Designing a nanobody against a bacterial four helix bundle protein

The target is a bacterial four helix bundle protein: MIKSVFDLEVFNLAYSFAMEIFQATRNFPKEERYSLTDQIVRASRSVAANIAEGRGKRIYENEFKKHLIYGMGSLEESKVWLLFAKDCGYLEIQTYQTLSAKSDLLGSKIYKLYENWKTF

The starting nanobody, numbered sequentially along its chain: QVQLAETGGGLVQPGGARTLSCAASESILMFNKMGWYRQAPGKPRELVAEISSSGSTKYGDSLKGRFTISRDNAANTVNLQMNNLAPEDTALYYCNAEIYTPPGPRSYWGQGTQVTVSS

Backbone model:
């Protein structure tokens, strides 16, 4: 039995993803503080937040799945901001490749949770 | 759950080389860092090498640059190249992986693979 969102593997992966993005943005230009930096930090944190909210509502299948869909949406948004960060030269290519691969893994795990509503 | 499996141990002559490999049952991309530790009989477990998800490496003080850790994302392994092995390198070598969670890091350990250096 999962007693806390902190026991949920997909939440911890989403949390780690958002924290890595936060650290990467520390080197972004000041001009992006209220634009790209704000957007990518908000979007990536929203992935974890939506997983937690879905878990909190998990007795109701539609609410659980709705928030996982919102989480997947925020993840796709994060991937777009990562692409801009790479193309604007704010991310080293290896850092971009690592974060992109982690986002793909996170997406597959969110989808697996979406499919397995009754398992947690 | 997450399982880690070490391979590549065995008997090696002094001055020899050996590569240890750690395979994970989950994608190694899920971990914030992975590494190798070792424990000789009667001694505490000590860090050999670790590698973060970004590729940053850290090595134990006693290794004098003889060991190299690397990640192979395609093979889903973390590898330890050990060169110029000496009897003091004889130990049980463990793979470790960590994922950061808000309460603290969550750690996973392999069963270990024995490396024995003898003439």
């Amino acid at each position: 039995m999962i007693k806390s969102v902190f026991d949920l593997e997909v939440f911890n992966l989403a949390y780690s993803f958002a924290m890595e993005i936060f650290q990467a943005t520390r080197n972004f230009p000041k001009e992006e503080r209220y634009s790209l930096t704000d957007q990518i930090v908000r979007a990536s944190r929203s992935v974890a937040a939506n997983i937690a909210e879905g878990r909190g509502k998990r007795i109701y299948e539609n609410e659980f799945k709705k928030h996982l869909i919102y989480g997947m949406g925020s993840l796709e948004e994060s991937k777009v901001w990562l692409l801009f960060a790479k193309d604007c030269g704010y991310l080293e290519i290896q850092t971009y490749q690592t974060l992109s691969a982690k986002s793909d893994l996170l997406g597959s795990k969110i989808y697996k949770l979406y499919e397995n509503w009754k398992t947690f | 759950q997450v399982q880690l499996a070490e391979t590549g141990g065995g008997l090696v002559q002094p001055g020899g080389a050996r590569t240890l490999s750690c395979a994970a049952s989950e994608s190694i991309l899920m971990f914030n860092k992975m590494g190798w530790y070792r424990q000789a009989p009667g001694k505490p477990r000590e860090l050999v090498a670790e590698i973060s998800s970004s590729g940053s490496t850290k090595y134990g003080d006693s290794l004098k640059g003889r060991f190299t850790i690397s990640r192979d994302n395609a093979a889903n392994t973390v590898n330890l190249q050990m060169n110029n092995l000496a009897p003091e390198d004889t130990a049980l070598y463990y793979c470790n992986a960590e994922i950061y969670t808000p309460p603290g890091p969550r750690s996973y350990w392999g069963q270990g693979t024995q490396v024995t250096v003898s003439s």

All structures and changes in binding described here are computed predictions, and none has been measured.

1. In the binder's CDR3 loop, T101 rests against target N12. What does T101L do? Result: It is expected to hurt badly, and the starting design remains the current lead. No reliable binding position emerges, but leucine may be too bulky or greasy beside that polar asparagine.

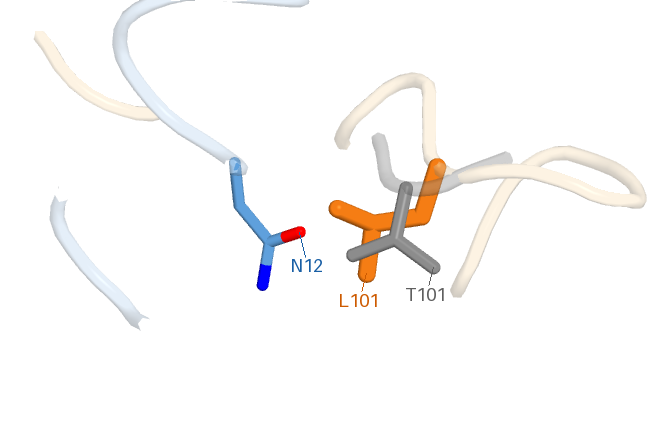
T101L beside target N12, with the old side chain gray, the new one orange and target residues blue. Only one of the repeated predictions is pictured each time, with dashes for its possible hydrogen bonds; some don't hold up in repeat predictions, and the text doesn't count them.

2. In CDR1, binder E26 forms a salt bridge with target K109 near the like-charged target E9, which binder M30 touches. In CDR3, I99 meets target N12, and P102 meets target F6, F11 and Y15. How do E26D, M30K, I99S and P102W fare together? Result: The design ranks lower and is dropped. Its placement is uncertain, and no single mutation can be blamed.

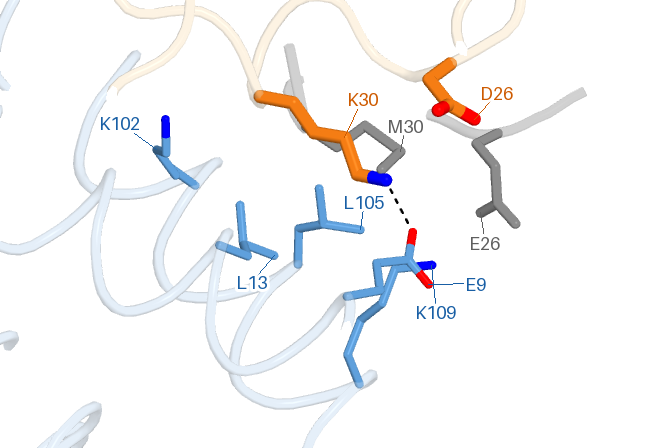
M30K and E26D with target E9, L13, K102, L105 and K109.

3. Binder S53, in CDR2, hydrogen bonds to target E20. What comes of S53N? Result: It is predicted to improve binding and becomes the current lead. N53 keeps the bond and packs against target E20 and T98, probably because its amide reaches farther. Binder L29's backbone now bonds to target K102, and framework N73 to target T98. Binder E26 leaves both its charged neighbors, and binder S27 leaves target L105.

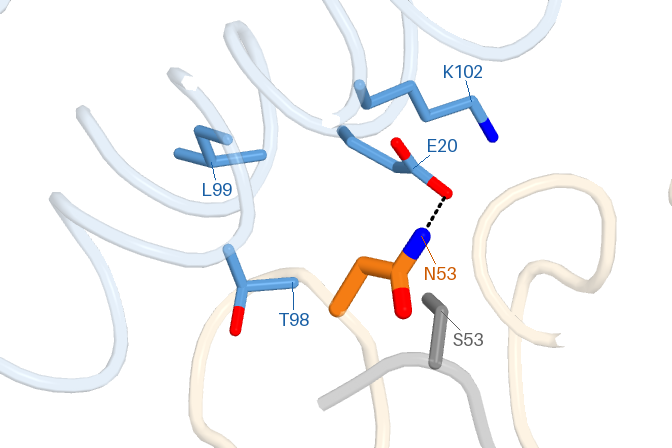
S53N among target E20, T98, L99 and K102.

4. Binder P102 now lies against target F6. What if P102G removes its ring? Result: The design ranks lower, so proline stays. Glycine only grazes target F6 and Y15. Although binder I99 gains packing, binder N32 loses its hydrogen bonds to target S16 and E20, and the bond from framework N73 also goes. Proline's rigidity may steady the interface beyond its own loop.

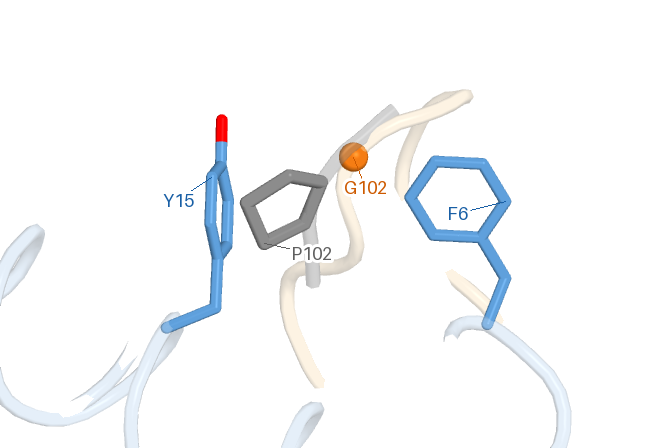
P102G near target F6 and Y15, with the old binder laid onto the new pose.

5. Binder M30 only brushes target L13, S16 and K102. Does M30I matter? Result: This mutation is expected to help, and it joins the current lead. I30 settles against target L13, where a stiffer, branched hydrophobic side chain plausibly fits better than flexible methionine.

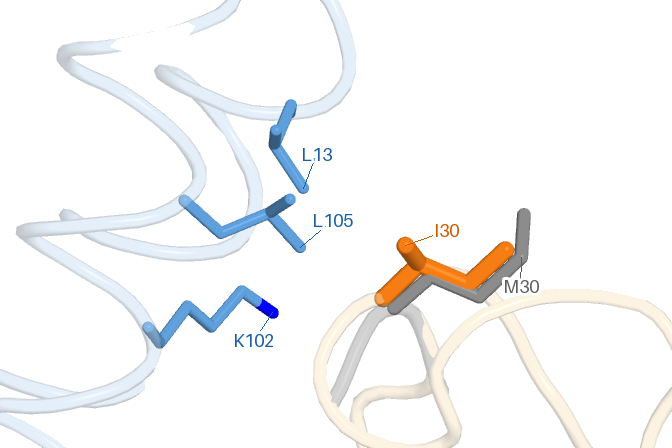
M30I with target L13, K102 and L105.

6. In CDR2, binder S54 touches target E20, Q23 and A24. How does S54V compare? Result: It ranks about the same and is not kept. Valine contacts target E20, A24 and L99, and its backbone bonds to target T95. These gains may simply offset the loss of serine's polar hydroxyl and its contact with target Q23.

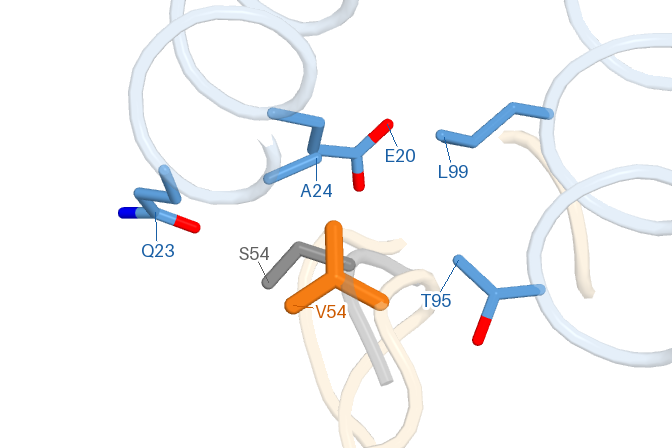
S54V with target E20, Q23, A24, T95 and L99.

7. What about S54D, at that same serine beside target E20, Q23 and A24? Result: It is predicted to impair binding severely, and serine stays. The complex cannot be modelled with confidence, but repulsion between aspartate and target E20 would explain why uncharged serine and valine both do better.

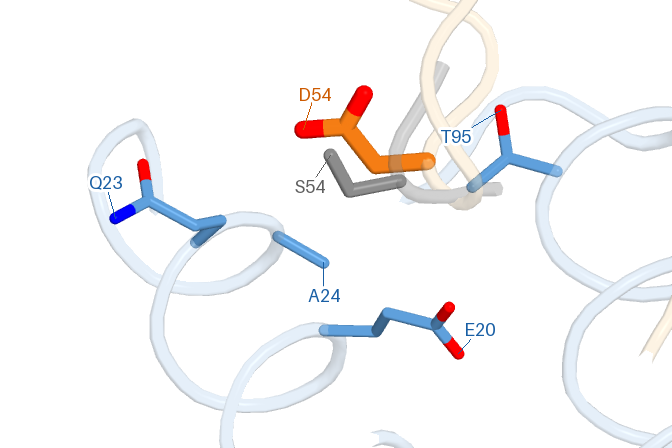
S54D laid onto the earlier pose, near target E20, Q23, A24 and T95.

8. Binder S54 still has those neighbors, while S56 in CDR2 and I99 and P103 in CDR3 lack steady target contacts. What happens with S54V, S56D, I99M and P103S? Result: The design ranks higher, and all four enter the current lead. V54 repeats its earlier contacts, M99 reaches target N12, L13 and S16, and binder Y100 gains target Y15. D56 and S103 make no lasting contact. Since S54V alone changes little, methionine's reach is a plausible cause, though no design isolates it.

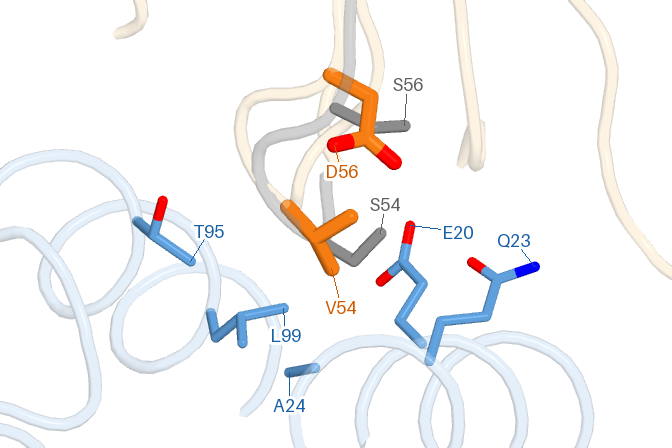
S54V and S56D with target E20, Q23, A24, T95 and L99.

9. Binder I30 touches target L13, and N32 in CDR1 hydrogen bonds to target S16 and E20. Binder M99 spans target N12, L13 and S16, while P102 meets target F6, F11 and Y15. What follows from I30A, N32Y, M99D and P102A? Result: The set is expected to hurt greatly and is discarded. No dependable structure shows why, though lost hydrophobic packing and crowding by tyrosine could both contribute.

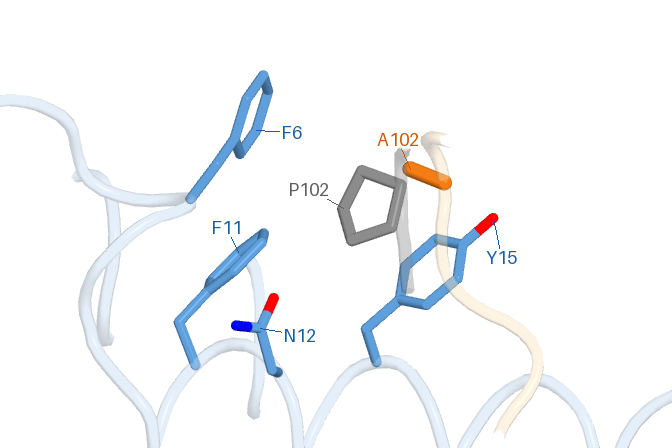
P102A laid onto the earlier pose, near target F6, F11, N12 and Y15.

10. Binder N32 and N53 both bond to target E20, V54 contacts target E20, A24, T95 and L99, and binder S103 has no steady partner. Where do N32K, N53S, V54D and S103P leave the design? Result: It ranks far lower, leaving the current lead unchanged. K32 touches target E20 without asparagine's hydrogen bonds, while S53 still bonds there. D54 contacts only target T95, and P103 stays free. The lost bonds and packing may both matter, and aspartate at 54 also fares poorly alone.

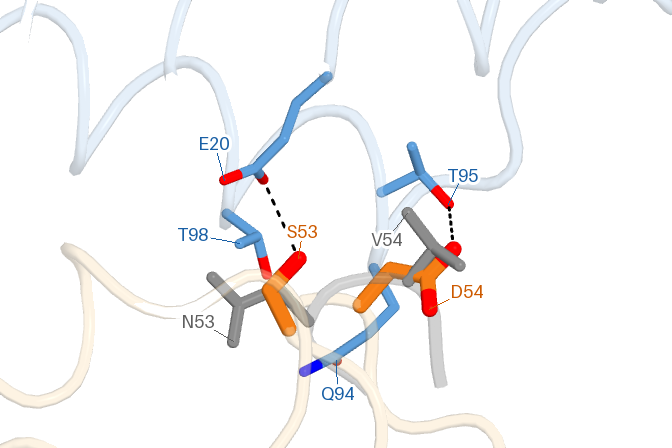
V54D and N53S near target E20, Q94, T95 and T98, with the old binder laid onto the new pose.

11. In CDR1, E26 has no steady partner, L29 lies against target A101 and K102, and N32 bonds to target S16 and E20. Binder V54 sits by target A24 and L99. What do E26L, L29F, N32F and V54T do? Result: They are predicted to impair binding sharply and are not kept. The binder shifts, leaving L26, F29 and F32 without stable contacts and T54 against target T98. The rings may fit poorly, and phenylalanine cannot replace asparagine's hydrogen bonds.

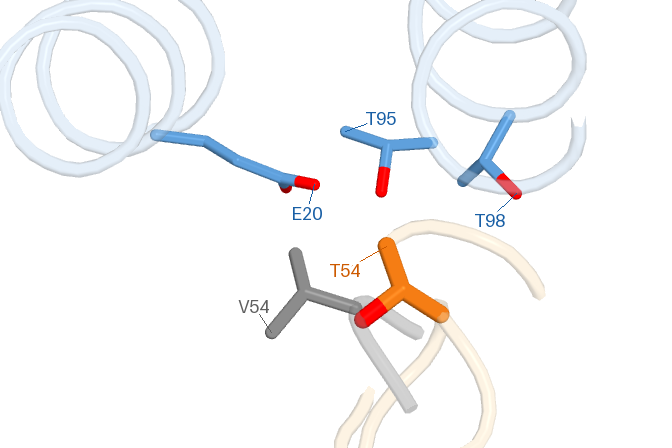
V54T near target E20, T95 and T98, with the old binder laid onto the new pose.

12. Binder N32 and N53 share target E20, P102 meets the target's aromatic patch, and R106 in CDR3 forms a salt bridge with target E9. How about N32R, N53T, P102F and R106T? Result: This design ranks far lower and is set aside. It finds no convincing placement, perhaps because hydrogen bonds, packing and a charge pair are disturbed at once.

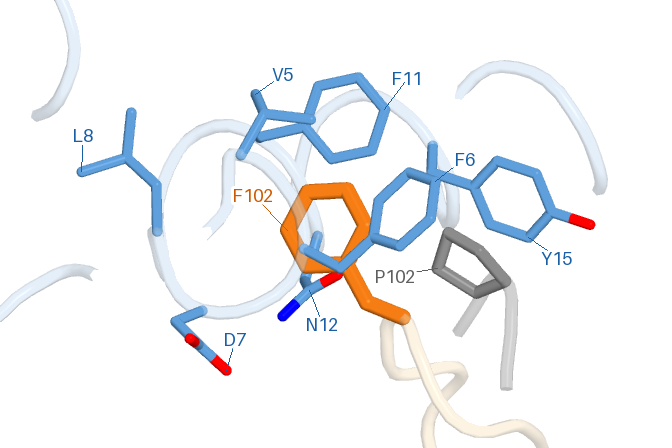
P102F laid onto the earlier pose, with target residues including F6, F11, N12 and Y15.

13. Binder G55, in CDR2, just skims target T95. What does adding a side chain through G55S do? Result: Predicted binding is essentially unchanged, and glycine stays. Serine hydrogen bonds to target T95, which binder V54 now also packs against. The new bond may merely replace one with water.

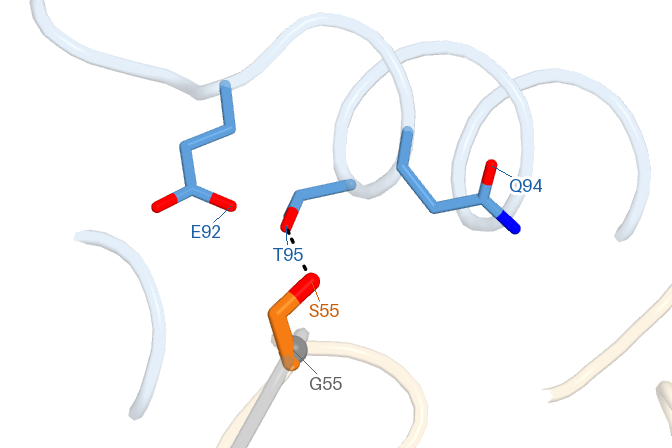
G55S with target E92, Q94 and T95.

14. Binder E98, in CDR3, has no steady contact with the target. Does removing its charge with E98Q count? Result: It is expected neither to help nor to hurt, and is not adopted. Q98 also stays clear of the target, which probably explains this, although binder Y100 loses its contact with target Y15.

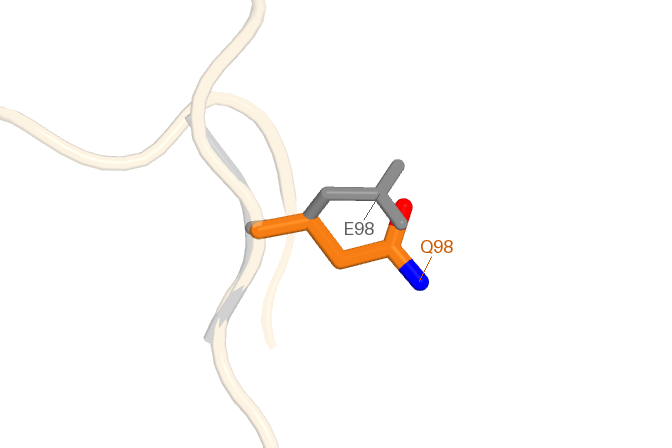
E98Q, with no target residue close enough to draw.

15. Binder I30 rests on target L13. What happens when I30L swaps it for its isomer? Result: The design ranks far lower, so isoleucine stays. Leucine touches target L13 and L105, while target S16 loses binder M99 and gains binder Y100. These contacts do not explain so large a drop, though the position of the side chain's branch may matter.

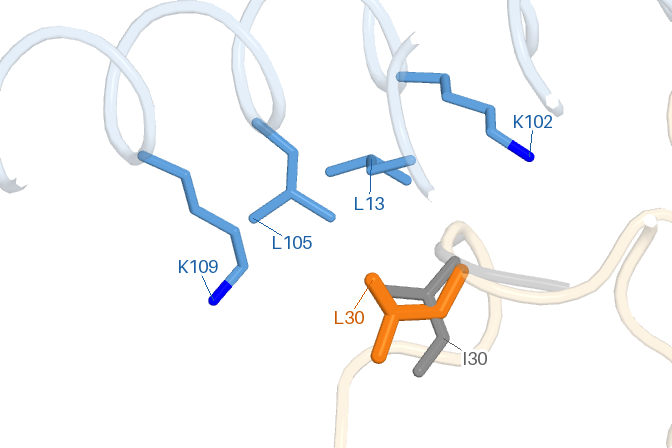
I30L with target L13, K102, L105 and K109.

16. Binder L29 lies against target A101 and K102, and R106 pairs with target E9. More lightly, binder F31 touches target E20 and K102, and binder T101 touches target N12 and Y15. What comes of L29Y, F31Y, T101Y and R106W? Result: They are expected to hurt badly, and the current lead stands. With no trustworthy complex to inspect, aromatic bulk and the lost salt bridge are only possible causes.

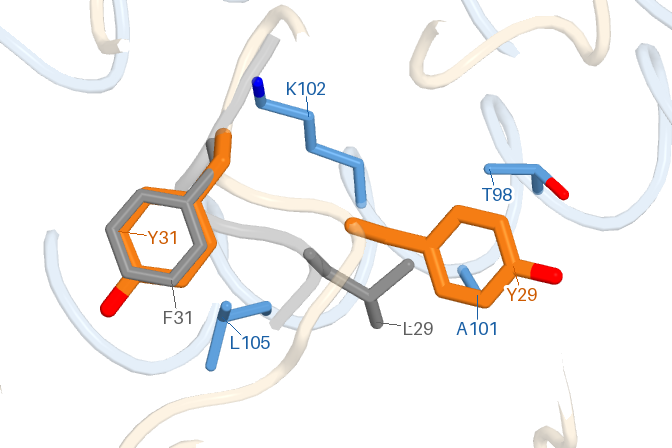
L29Y and F31Y laid onto the earlier pose, near target T98, A101, K102 and L105.

The best overall is design 8, which carries M30I, S53N, S54V, S56D, I99M and P103S. It ranks far higher than the start, and its interface is predicted with confidence.

Its sequence: QVQLAETGGGLVQPGGARTLSCAASESILIFNKMGWYRQAPGKPRELVAEISNVGDTKYGDSLKGRFTISRDNAANTVNLQMNNLAPEDTALYYCNAEMYTPSGPRSYWGQGTQVTVSS

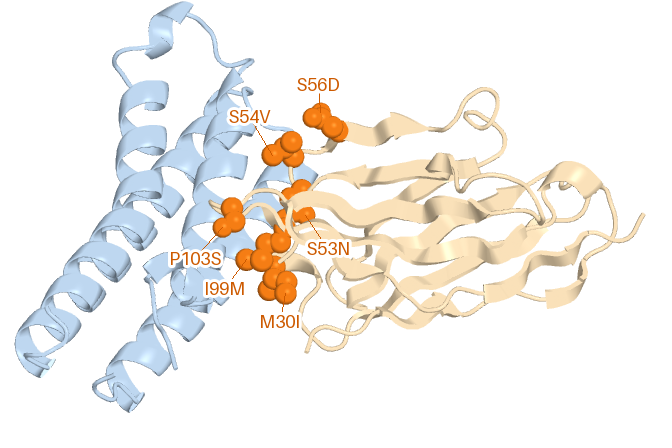
The final complex, with the target pale blue, the binder pale orange and side chains that differ from the start as orange spheres.

What, then, does this target want? Around target S16, E20 and T98, the predictions favor neutral hydrogen-bonding side chains, supplied by binder N32, N53 and N73. Nearby they favor well-fitted hydrophobic ones: binder I30 on target L13, L29 by target A101 and K102, M99 along target N12, L13 and S16, and a rigid P102 against target F6, F11 and Y15. Binder Y100 covers target Y15, M19 and Q23, and a positive R106 pairs with target E9. Binder position 54 accepts small, uncharged serine or valine.

Single mutations give the clearest support to binder N53, I30 and P102. The predictions disfavor aspartate at binder position 54, leucine at 30 or 101, and glycine at 102. Replacing binder N32 or adding bulky aromatics across the loops also looks unfavorable, though that evidence comes only from combined mutations.